The target is a DUF1811 domain-containing protein from Bacillales.

Target sequence: MRYSDMNEIELVKETERLRREAKRKVNEGKFHEVNVLEQKYYFAKSYLMNPEDIEPGTVYHVHGEAGIFKVNFVRGVMAWGYVNNQHPEVAFPIGRLYRPDWSDKGDCNE

Starting minibinder: SENLEGLSPEEISKVVVKALREVLESGYSLKTEEGRQKLVEKFVDIFRKSGQPYIPVEELAKIFEEEGLSKDDLVDIIPNVYENL

Computed backbone of the complex, before any changes:
């Protein structure tokens, strides 16, 4: 079943499954598999979000990446833009984006 | 060849571009569902082996344009790569 065909309950269960699998791979020392599972987790999470909440022209942080990401456009659940105002244009699932809370000491990293 | 761990984004980019060219050299057309699915399969394989789904959009878009397609056609394919990871 494609993620676009899943309802909220199914998507939540899938994100939980992916987190459990990633934890298992950490315990097995398979870290590149962890990275792949995390990418799929953020992609599934994107279907639990409203793409309209991502504002073109706005900067975001990306989980697991250094730098800032300025969104050029959103198409489906993918945001396209530039990291640190540099080419090439790249894409991330919107679920991988977050807005650091400059005023609230927000945290991508607790 | 089966292990792409530790590659830089530049090295992964070259592997990804090469994979697109190999799909075309094998006689697939990106204008068909079959050709697009073949490309998705190649990208999924690279990303599973590298652990880093890096998409060199500008280089790939140039090849799409050479084949009579657009950047939008490339953009529309990318979610299918993630779906199949």
């Amino acid at each position: 079943m494609r993620y676009s065909d899943m309802n909220e309950i199914e998507l939540v269960k899938e994100t939980e499954r992916l987190r459990r699998e990633a934890k298992r791979k950490v315990n097995e020392g398979k870290f590149h598999e962890v990275n792949v599972l995390e990418q799929k987790y953020y992609f599934a999470k994107s279907y639990l979000m409203n793409p309209e909440d991502i504002e073109p022209g706005t900067v975001y942080h990306v989980h697991g990446e250094a730098g800032i990401f300025k969104v050029n456009f959103v198409r489906g659940v993918m945001a396209w833009g530039y990291v640190n105002n540099q080419h090439p244009e790249v894409a991330f699932p919107i679920g991988r984006l977050y807005r650091p809370d400059w005023s609230d000491k927000g945290d991508c990293n607790e | 060849s089966e292990n792409l761990e530790g590659l830089s984004p530049e090295e992964i980019s070259k592997v990804v571009v090469k994979a697109l060219r190999e799909v075309l050299e094998s006689g697939y057309s990106l204008k068909t569902e079959e050709g697009r699915q073949k490309l998705v399969e190649k990208f999924v394989d690279i990303f599973r082996k590298s652990g880093q789904p890096y998409i060199p959009v500008e280089e790939l878009a140039k090849i799409f344009e050479e084949e009579g397609l657009s950047k939008d056609d490339l953009v529309d394919i990318i979610p299918n790569v993630y779906e199949n990871l």

All structures and changes in binding described here are computed predictions, not measurements.

Our model suggests that the first candidate, D76L/Y82K/E83I, severely hinders recognition of the target. In the starting design, binder Asp76 forms a salt bridge with target Arg75, binder Tyr82 rests against target Phe43, Met78 and Pro93, and binder Glu83 hydrogen-bonds to the backbone of target Tyr3. The candidate cannot be placed reliably. Removing acids and putting a lysine into a hydrophobic patch could both be costly, but their effects cannot be separated.

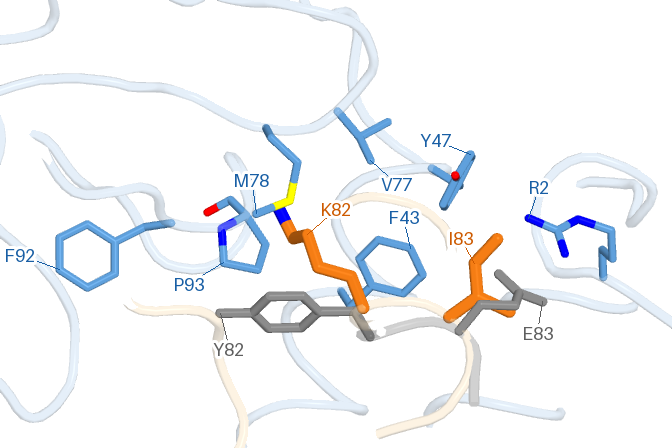
Y82K and E83I are laid onto the earlier pose near target Arg2, Phe43, Met78 and Pro93, with old side chains gray, new ones orange and target residues blue. Throughout, dashed lines are the polar contacts of just the one model drawn; the text goes by what most predictions agree on, which may be fewer bonds.

The model estimates that Y54M/E58L leaves binding about the same. Binder Tyr54 lies against target Val90 and binder Glu58 hydrogen-bonds to target His87, while neither replacement keeps a steady contact. These interactions therefore look dispensable. The starting design remains the parent sequence, the best so far and the base for the next swaps.

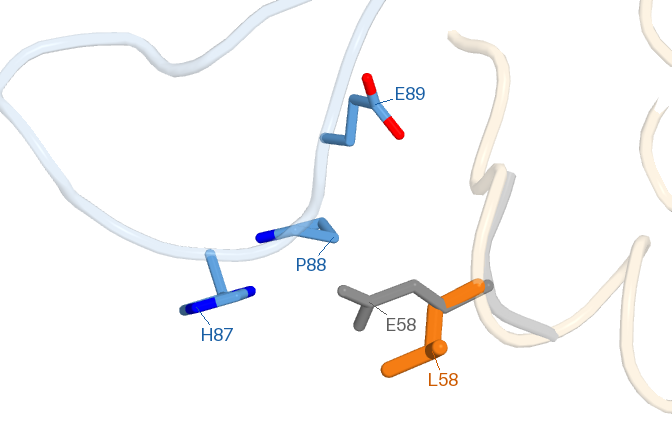
E58L is shown beside target His87, Pro88 and Glu89.

Binding is evaluated for I78L/E83S, which is predicted to hurt it badly. Binder Leu78 touches target Trp80 just as isoleucine does. Binder Ser83, however, only grazes target Lys40 and Phe43, giving up the glutamate's contacts with target Arg2 and Tyr3, and binder Asn80 also loses its hydrogen bond to that arginine. The shortened side chain at 83 is the likelier cause, though it is not tested alone.

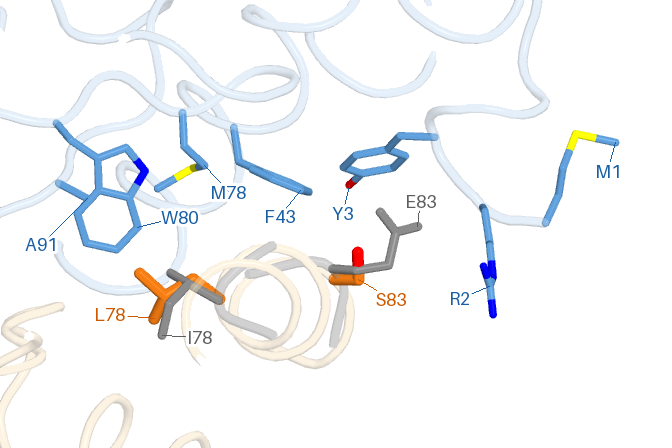
E83S and I78L are shown with target Arg2, Tyr3, Phe43 and Trp80.

Our model suggests that R48F/P79F greatly weakens recognition. Binder Phe48 settles against target Val36, which the arginine only brushes, and binder Phe79 keeps the proline's contact with target Phe43. Elsewhere, binder Glu83 gains a salt bridge to target Arg2 but loses its bond to the target Tyr3 backbone, and binder Asp76 lets go of target Arg75. The new rings may be nudging the binder's fourth helix, its main contact surface, out of position.

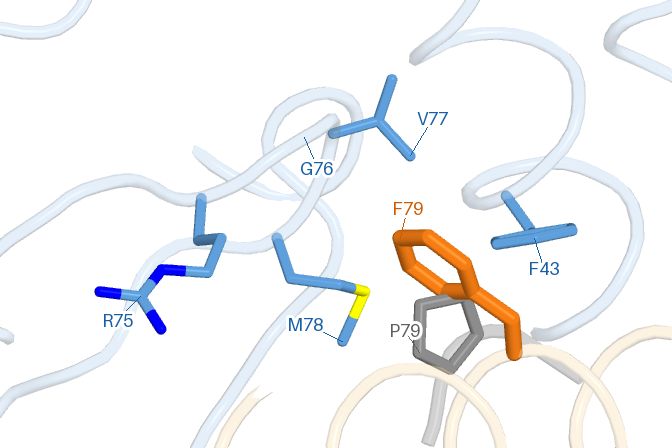
P79F is shown among target Phe43, Arg75, Val77 and Met78.

For V75A/P79Q/N80H, the model estimates little change in binding. Binder Gln79 adds hydrogen bonds to target Tyr47 and the backbone of target Val77, so a polar side chain can find partners here. Meanwhile, binder Ala75 no longer reaches target Phe73, binder His80 drops the asparagine's bond to target Arg2, and binder Glu83 loses several contacts. Gains and losses plausibly cancel, and the swaps are not kept.

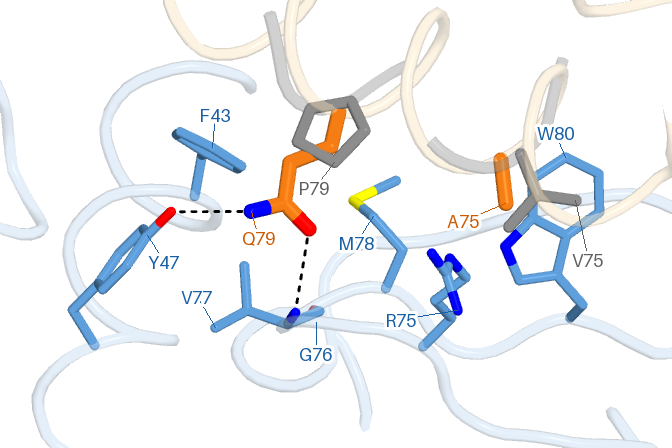
P79Q and V75A are shown with target Phe43, Tyr47, Val77 and Trp80.

Evaluation of E58D/V75L/N84R predicts that it neither helps nor hurts binding appreciably. Binder Leu75 touches the same target residues as valine: Phe73, Arg75 and Trp80. Binder Asp58 trades the bond to target His87 for one to the backbone of target Glu89, at the price of bringing like charges close. Binder position 84 has no steady partner before or after, and the parent sequence stays.

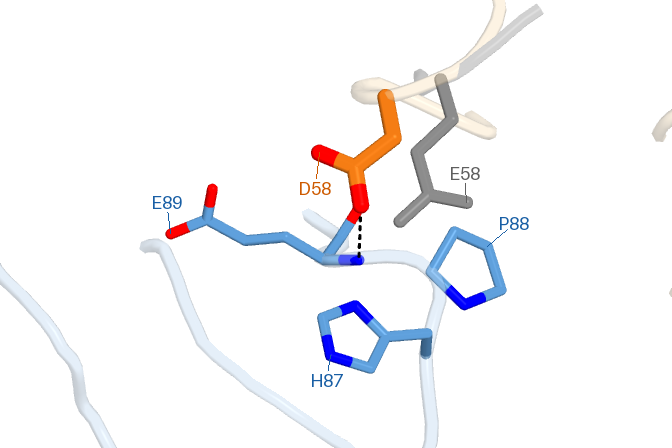
E58D is shown next to target His87, Pro88 and Glu89.

Our model suggests that E83Q/L85Q sharply impairs recognition, leaving no dependable binding arrangement. In the parent sequence, binder Leu85 leans on target Val36 and binder Glu83 sits by target Arg2 and Tyr3. Glutamine keeps the glutamate's shape but not its charge, and makes a polar substitute for leucine. Either change could loosen this end of the binder.

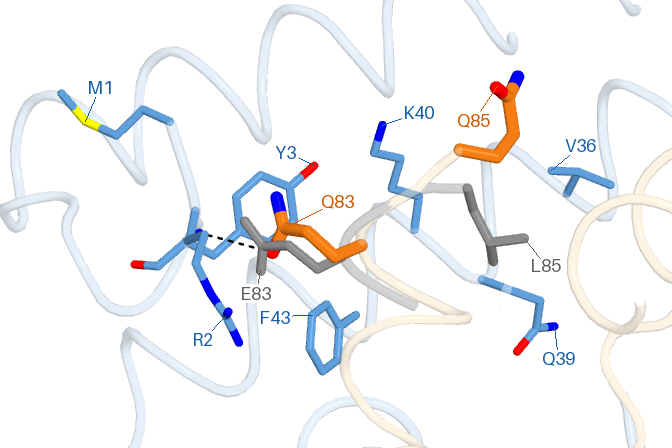
E83Q and L85Q are shown near target Arg2, Tyr3, Val36 and Lys40.

The model estimates that Q52R/N80E boosts binding. Binder Gln52 has no steady partner, whereas arginine there forms a salt bridge with target Glu65. Binder Glu80 turns the asparagine's hydrogen bond with target Arg2 into a salt bridge, and binder Glu83 picks up hydrogen bonds to target Ser4. Both swaps supply a complementary charge, so either or both may be responsible. This candidate becomes the parent sequence.

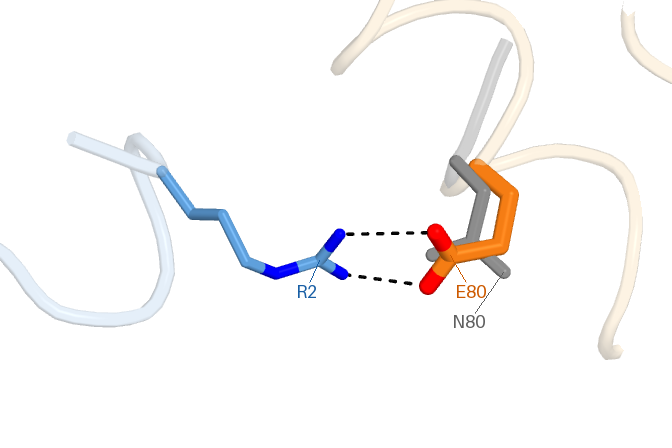
N80E is shown with target Arg2.

Binding is evaluated for P53A/K71Q/Y82K, and the prediction is a large loss, with no trustworthy placement of the binder. In the parent sequence, binder Pro53 touches target Gln39, and binder Lys71 pairs with target Glu89. Like the first candidate, this one puts lysine where binder Tyr82 covers target Phe43, Met78 and Pro93. That suggests the patch tolerates charge poorly, although other swaps accompany it both times.

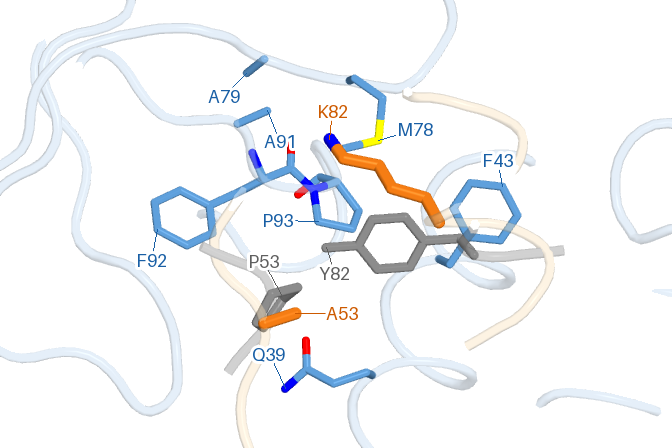
Y82K and P53A are laid onto the earlier pose beside target Gln39, Phe43, Met78 and Pro93.

Our model suggests that D72Q/E83Y strongly hinders recognition. Binder Gln72 still touches target Arg75 but cannot form the aspartate's salt bridge. Binder Tyr83 preserves most of the glutamate's contacts and adds a hydrogen bond to target Tyr47, so the contacts alone hardly explain so large a drop. One possibility is that both acids matter for their charge, since each sits beside a target arginine.

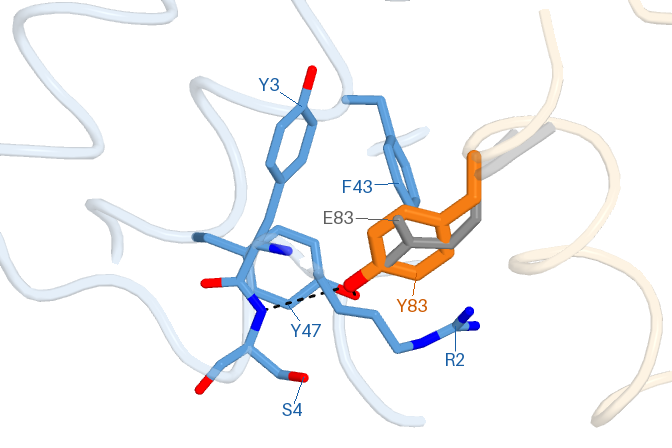
E83Y is shown with target Arg2, Tyr3, Ser4, Phe43 and Tyr47.

The model estimates that G51H/E58T makes no real difference to binding. Binder His51 reaches target His32 and Asn35, where glycine offers almost nothing. Binder Thr58 gives up all of the glutamate's contacts, including hydrogen bonds to target Tyr82 and His87. The histidine might compensate, but position 58 has tolerated other replacements too, so it probably contributes little. Neither swap is carried forward.

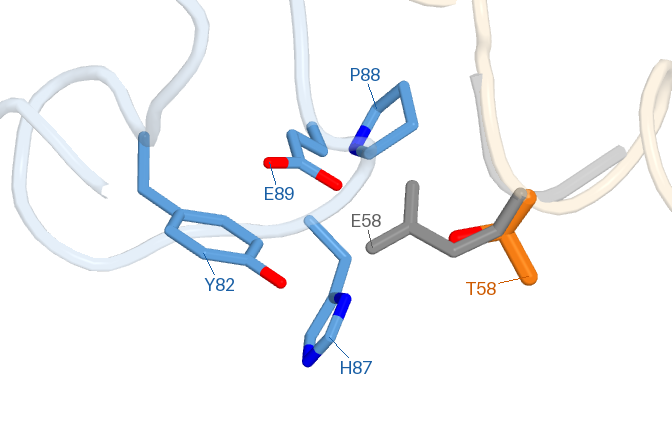
E58T is shown beside target Tyr82, His87, Pro88 and Glu89.

Evaluation of E5A/E80K predicts that it hurts binding. Binder Ala5 loses the glutamate's contact with target His32. Binder Lys80 replaces the salt bridge to target Arg2 with a like charge that finds no steady partner, and binder Glu83 loses some of its hold nearby. The charge reversal is the more obvious suspect, though the swap at 5 may contribute.

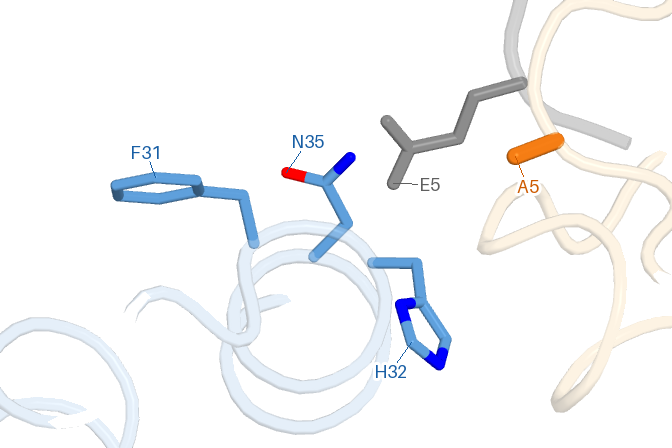
E5A is shown near target Phe31, His32 and Asn35.

Our model suggests that K71I/P79F/Y82T has little net effect on recognition, but the binder docks differently. Binder Ile71 now meets target Val26 and Asn27, binder Phe79 lies against target Arg19, Ala22 and Tyr41, and binder Thr82 hydrogen-bonds to target Tyr42. Because these residues have left their old partners, the tie is no evidence that the original site accepts them. The parent sequence is retained.

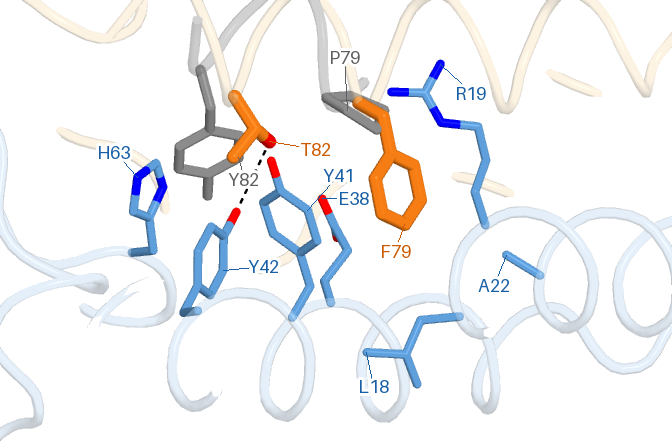
Y82T and P79F are shown with the old binder laid onto the new pose, near target Arg19, Ala22, Tyr41 and Tyr42.

The model estimates that E80W/Y82I greatly diminishes binding. Binder Trp80 lies against target Arg2 but forfeits the salt bridge. Binder Ile82 still touches target Phe43 and Met78 yet falls short of target Pro93, and binder Glu83 loses its bonds to target Ser4. Hydrophobic character alone seems a poor substitute for the acid and the tyrosine's reach.

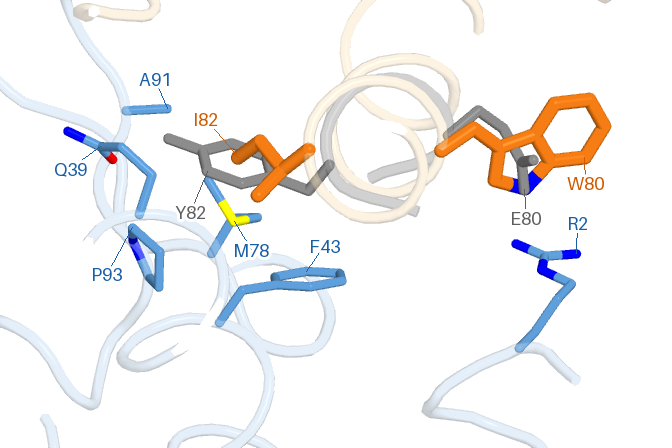
Y82I and E80W are shown with target Arg2, Phe43, Met78 and Pro93.

Binding is evaluated for N3S/P79W/Y82F, which is predicted to weaken it. Binder position 3 makes no steady contact either way. Binder Phe82 keeps the tyrosine's partners, and binder Trp79 retains target Phe43 while adding a hydrogen bond to target Tyr47. Binder Glu83 also bonds to that tyrosine but slips off target Tyr3. These modest changes do not clearly explain the loss; bulk at 79 or the missing hydroxyl at 82 could matter.

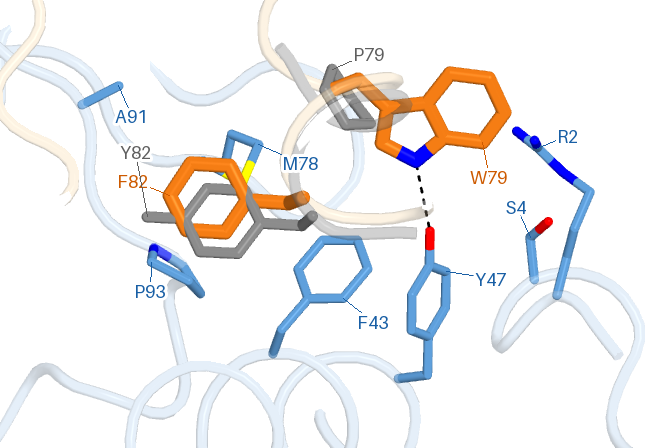
Y82F and P79W are shown among target Phe43, Tyr47, Met78 and Pro93.

Our model suggests that P9R/V57R enhances recognition. Binder Arg9 reaches target Val83, where proline has no steady contact. Binder Arg57 keeps the valine's contacts with target Trp80 and Glu89, adds target Phe73, and forms a salt bridge with that glutamate. Binder Lys71 loses these same Phe73 and Glu89 interactions, so the arginine partly takes over an existing job, and the credit cannot be assigned to one swap. Both enter the parent sequence.

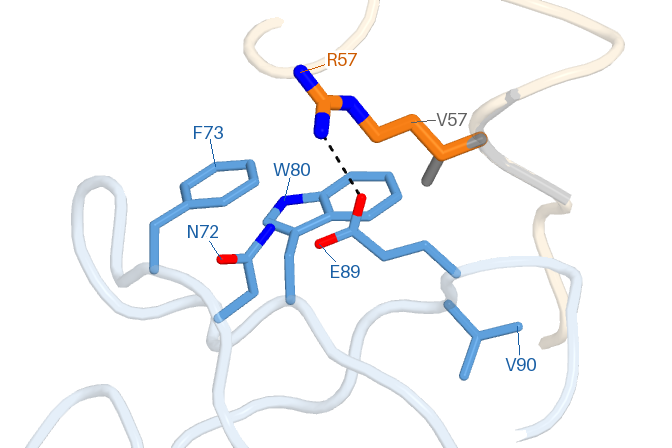
V57R is shown with target Phe73, Trp80, Glu89 and Val90.

The model estimates that I78E/E83R diminishes binding. Binder Glu78 touches target Met78 and Ala91 as well as the isoleucine's partner, Trp80, but this puts a charge in nonpolar surroundings. Binder Arg83 loses the glutamate's hydrogen bonds to target Tyr3 and Ser4 and brings a positive charge close to target Arg2. Both swaps look chemically mismatched, despite the extra contacts at 78.

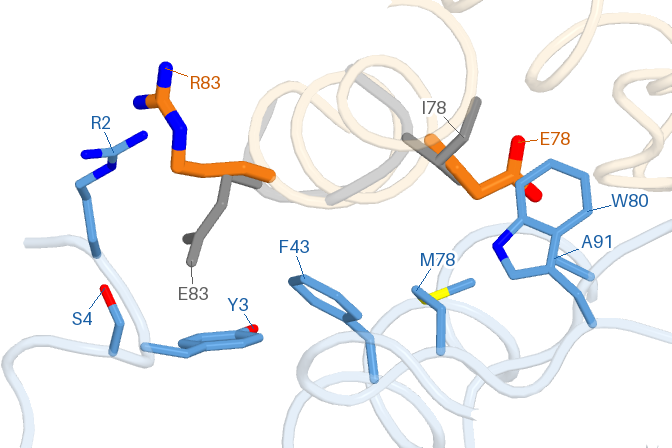
E83R and I78E are shown near target Arg2, Tyr3, Met78 and Trp80.

Evaluation of R57V/V75N/P79E predicts that it helps binding. Binder Asn75 adds hydrogen bonds to target Trp80 and the backbone of target Arg75, which the valine side chain cannot make. Binder Glu79 keeps the proline's contacts with target Phe43 and Met78 and bonds to the backbone of target Val77. Valine, restored at binder position 57, gives up the salt bridge but nestles against target Val90 and Ala91, while binder Ile55 and Glu58 gain backbone hydrogen bonds to target Ala91 and Glu89. This closer fit apparently outweighs the losses, which include binder Asp76's salt bridge. All three swaps pass into the parent sequence.

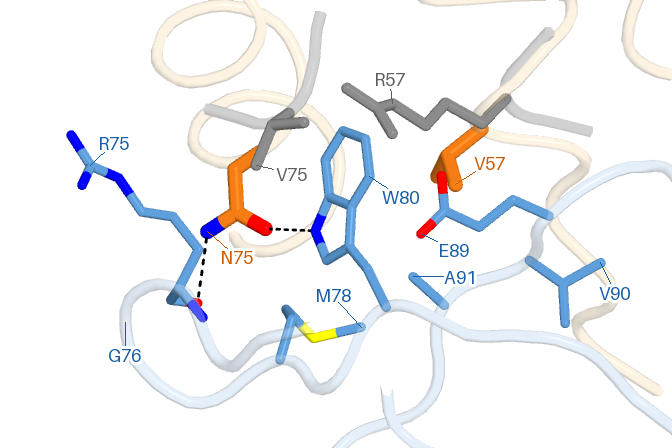
R57V and V75N are shown with target Arg75, Trp80, Glu89, Val90 and Ala91.

Our model suggests that E5T/I78T leaves recognition essentially unaffected. Binder Glu5 only skims target His32 and Asn35, so threonine has little to lose there. Binder Thr78 has a lighter contact with target Met78 than isoleucine does, perhaps offset by new interactions of binder Tyr82 with target Arg96 and binder Glu83 with target Arg2. The parent sequence stands.

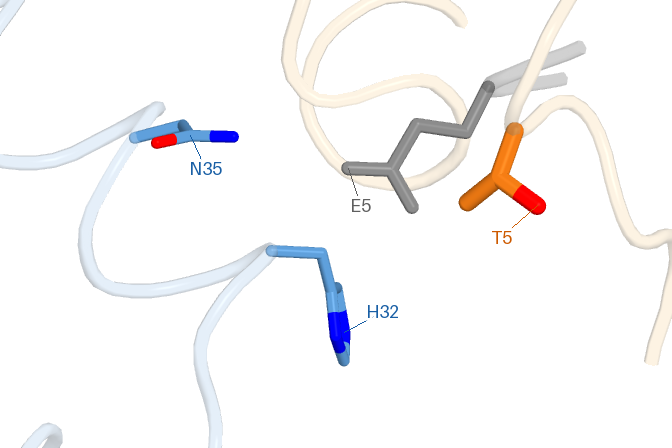
E5T is shown near target His32 and Asn35.

The best design overall is the R57V/V75N/P79E candidate, which differs from the start by P9R/Q52R/V75N/P79E/N80E. It is predicted to bind far better than the starting design, with a confidently modelled interface.

Final sequence: SENLEGLSREEISKVVVKALREVLESGYSLKTEEGRQKLVEKFVDIFRKSGRPYIPVEELAKIFEEEGLSKDDLNDIIEEVYENL

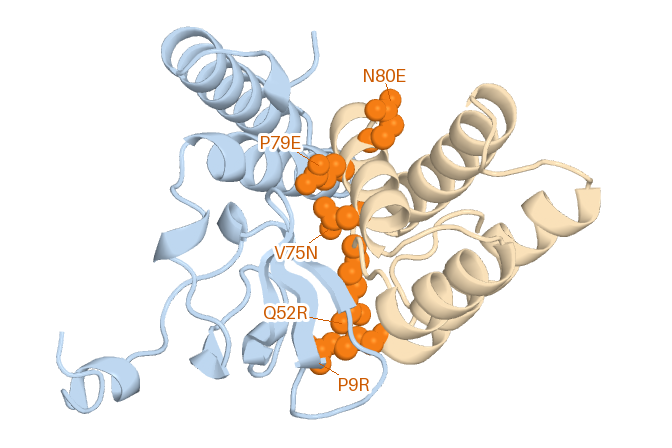
The whole final complex is shown with the target pale blue, the binder pale orange and side chains that differ from the start as orange spheres.

For this target, the predictions favor an interface carried by the binder's fourth helix. They favor tyrosine at binder position 82, covering target Phe43, Met78 and Pro93, and glutamates at binder positions 80 and 83, near target Arg2 and Tyr3. Every candidate replacing Glu83 fares worse, though always with other swaps. Further along that helix, the best design uses binder Asp72 to pair with target Arg75, and binder Asn75 and Glu79 to hydrogen-bond with target Trp80 and the nearby backbone.

A second contact region runs from binder Ile55 to Glu58, whose backbone pairs with target Glu89 and Ala91. Valine at 57 fits here, while the side chain at 58 appears flexible in identity. Binder Arg9 and Arg52 both form salt bridges with target Glu65 in the final model.

The predictions argue against positive charge facing target Arg2, lysine or smaller side chains at binder position 82, large aromatics at 79 in this pose, and an acid at 78. Since the swaps are only tested in groups, these preferences are inferences, but they point toward matched charges and well-placed hydrogen bonds around a hydrophobic center, rather than added bulk.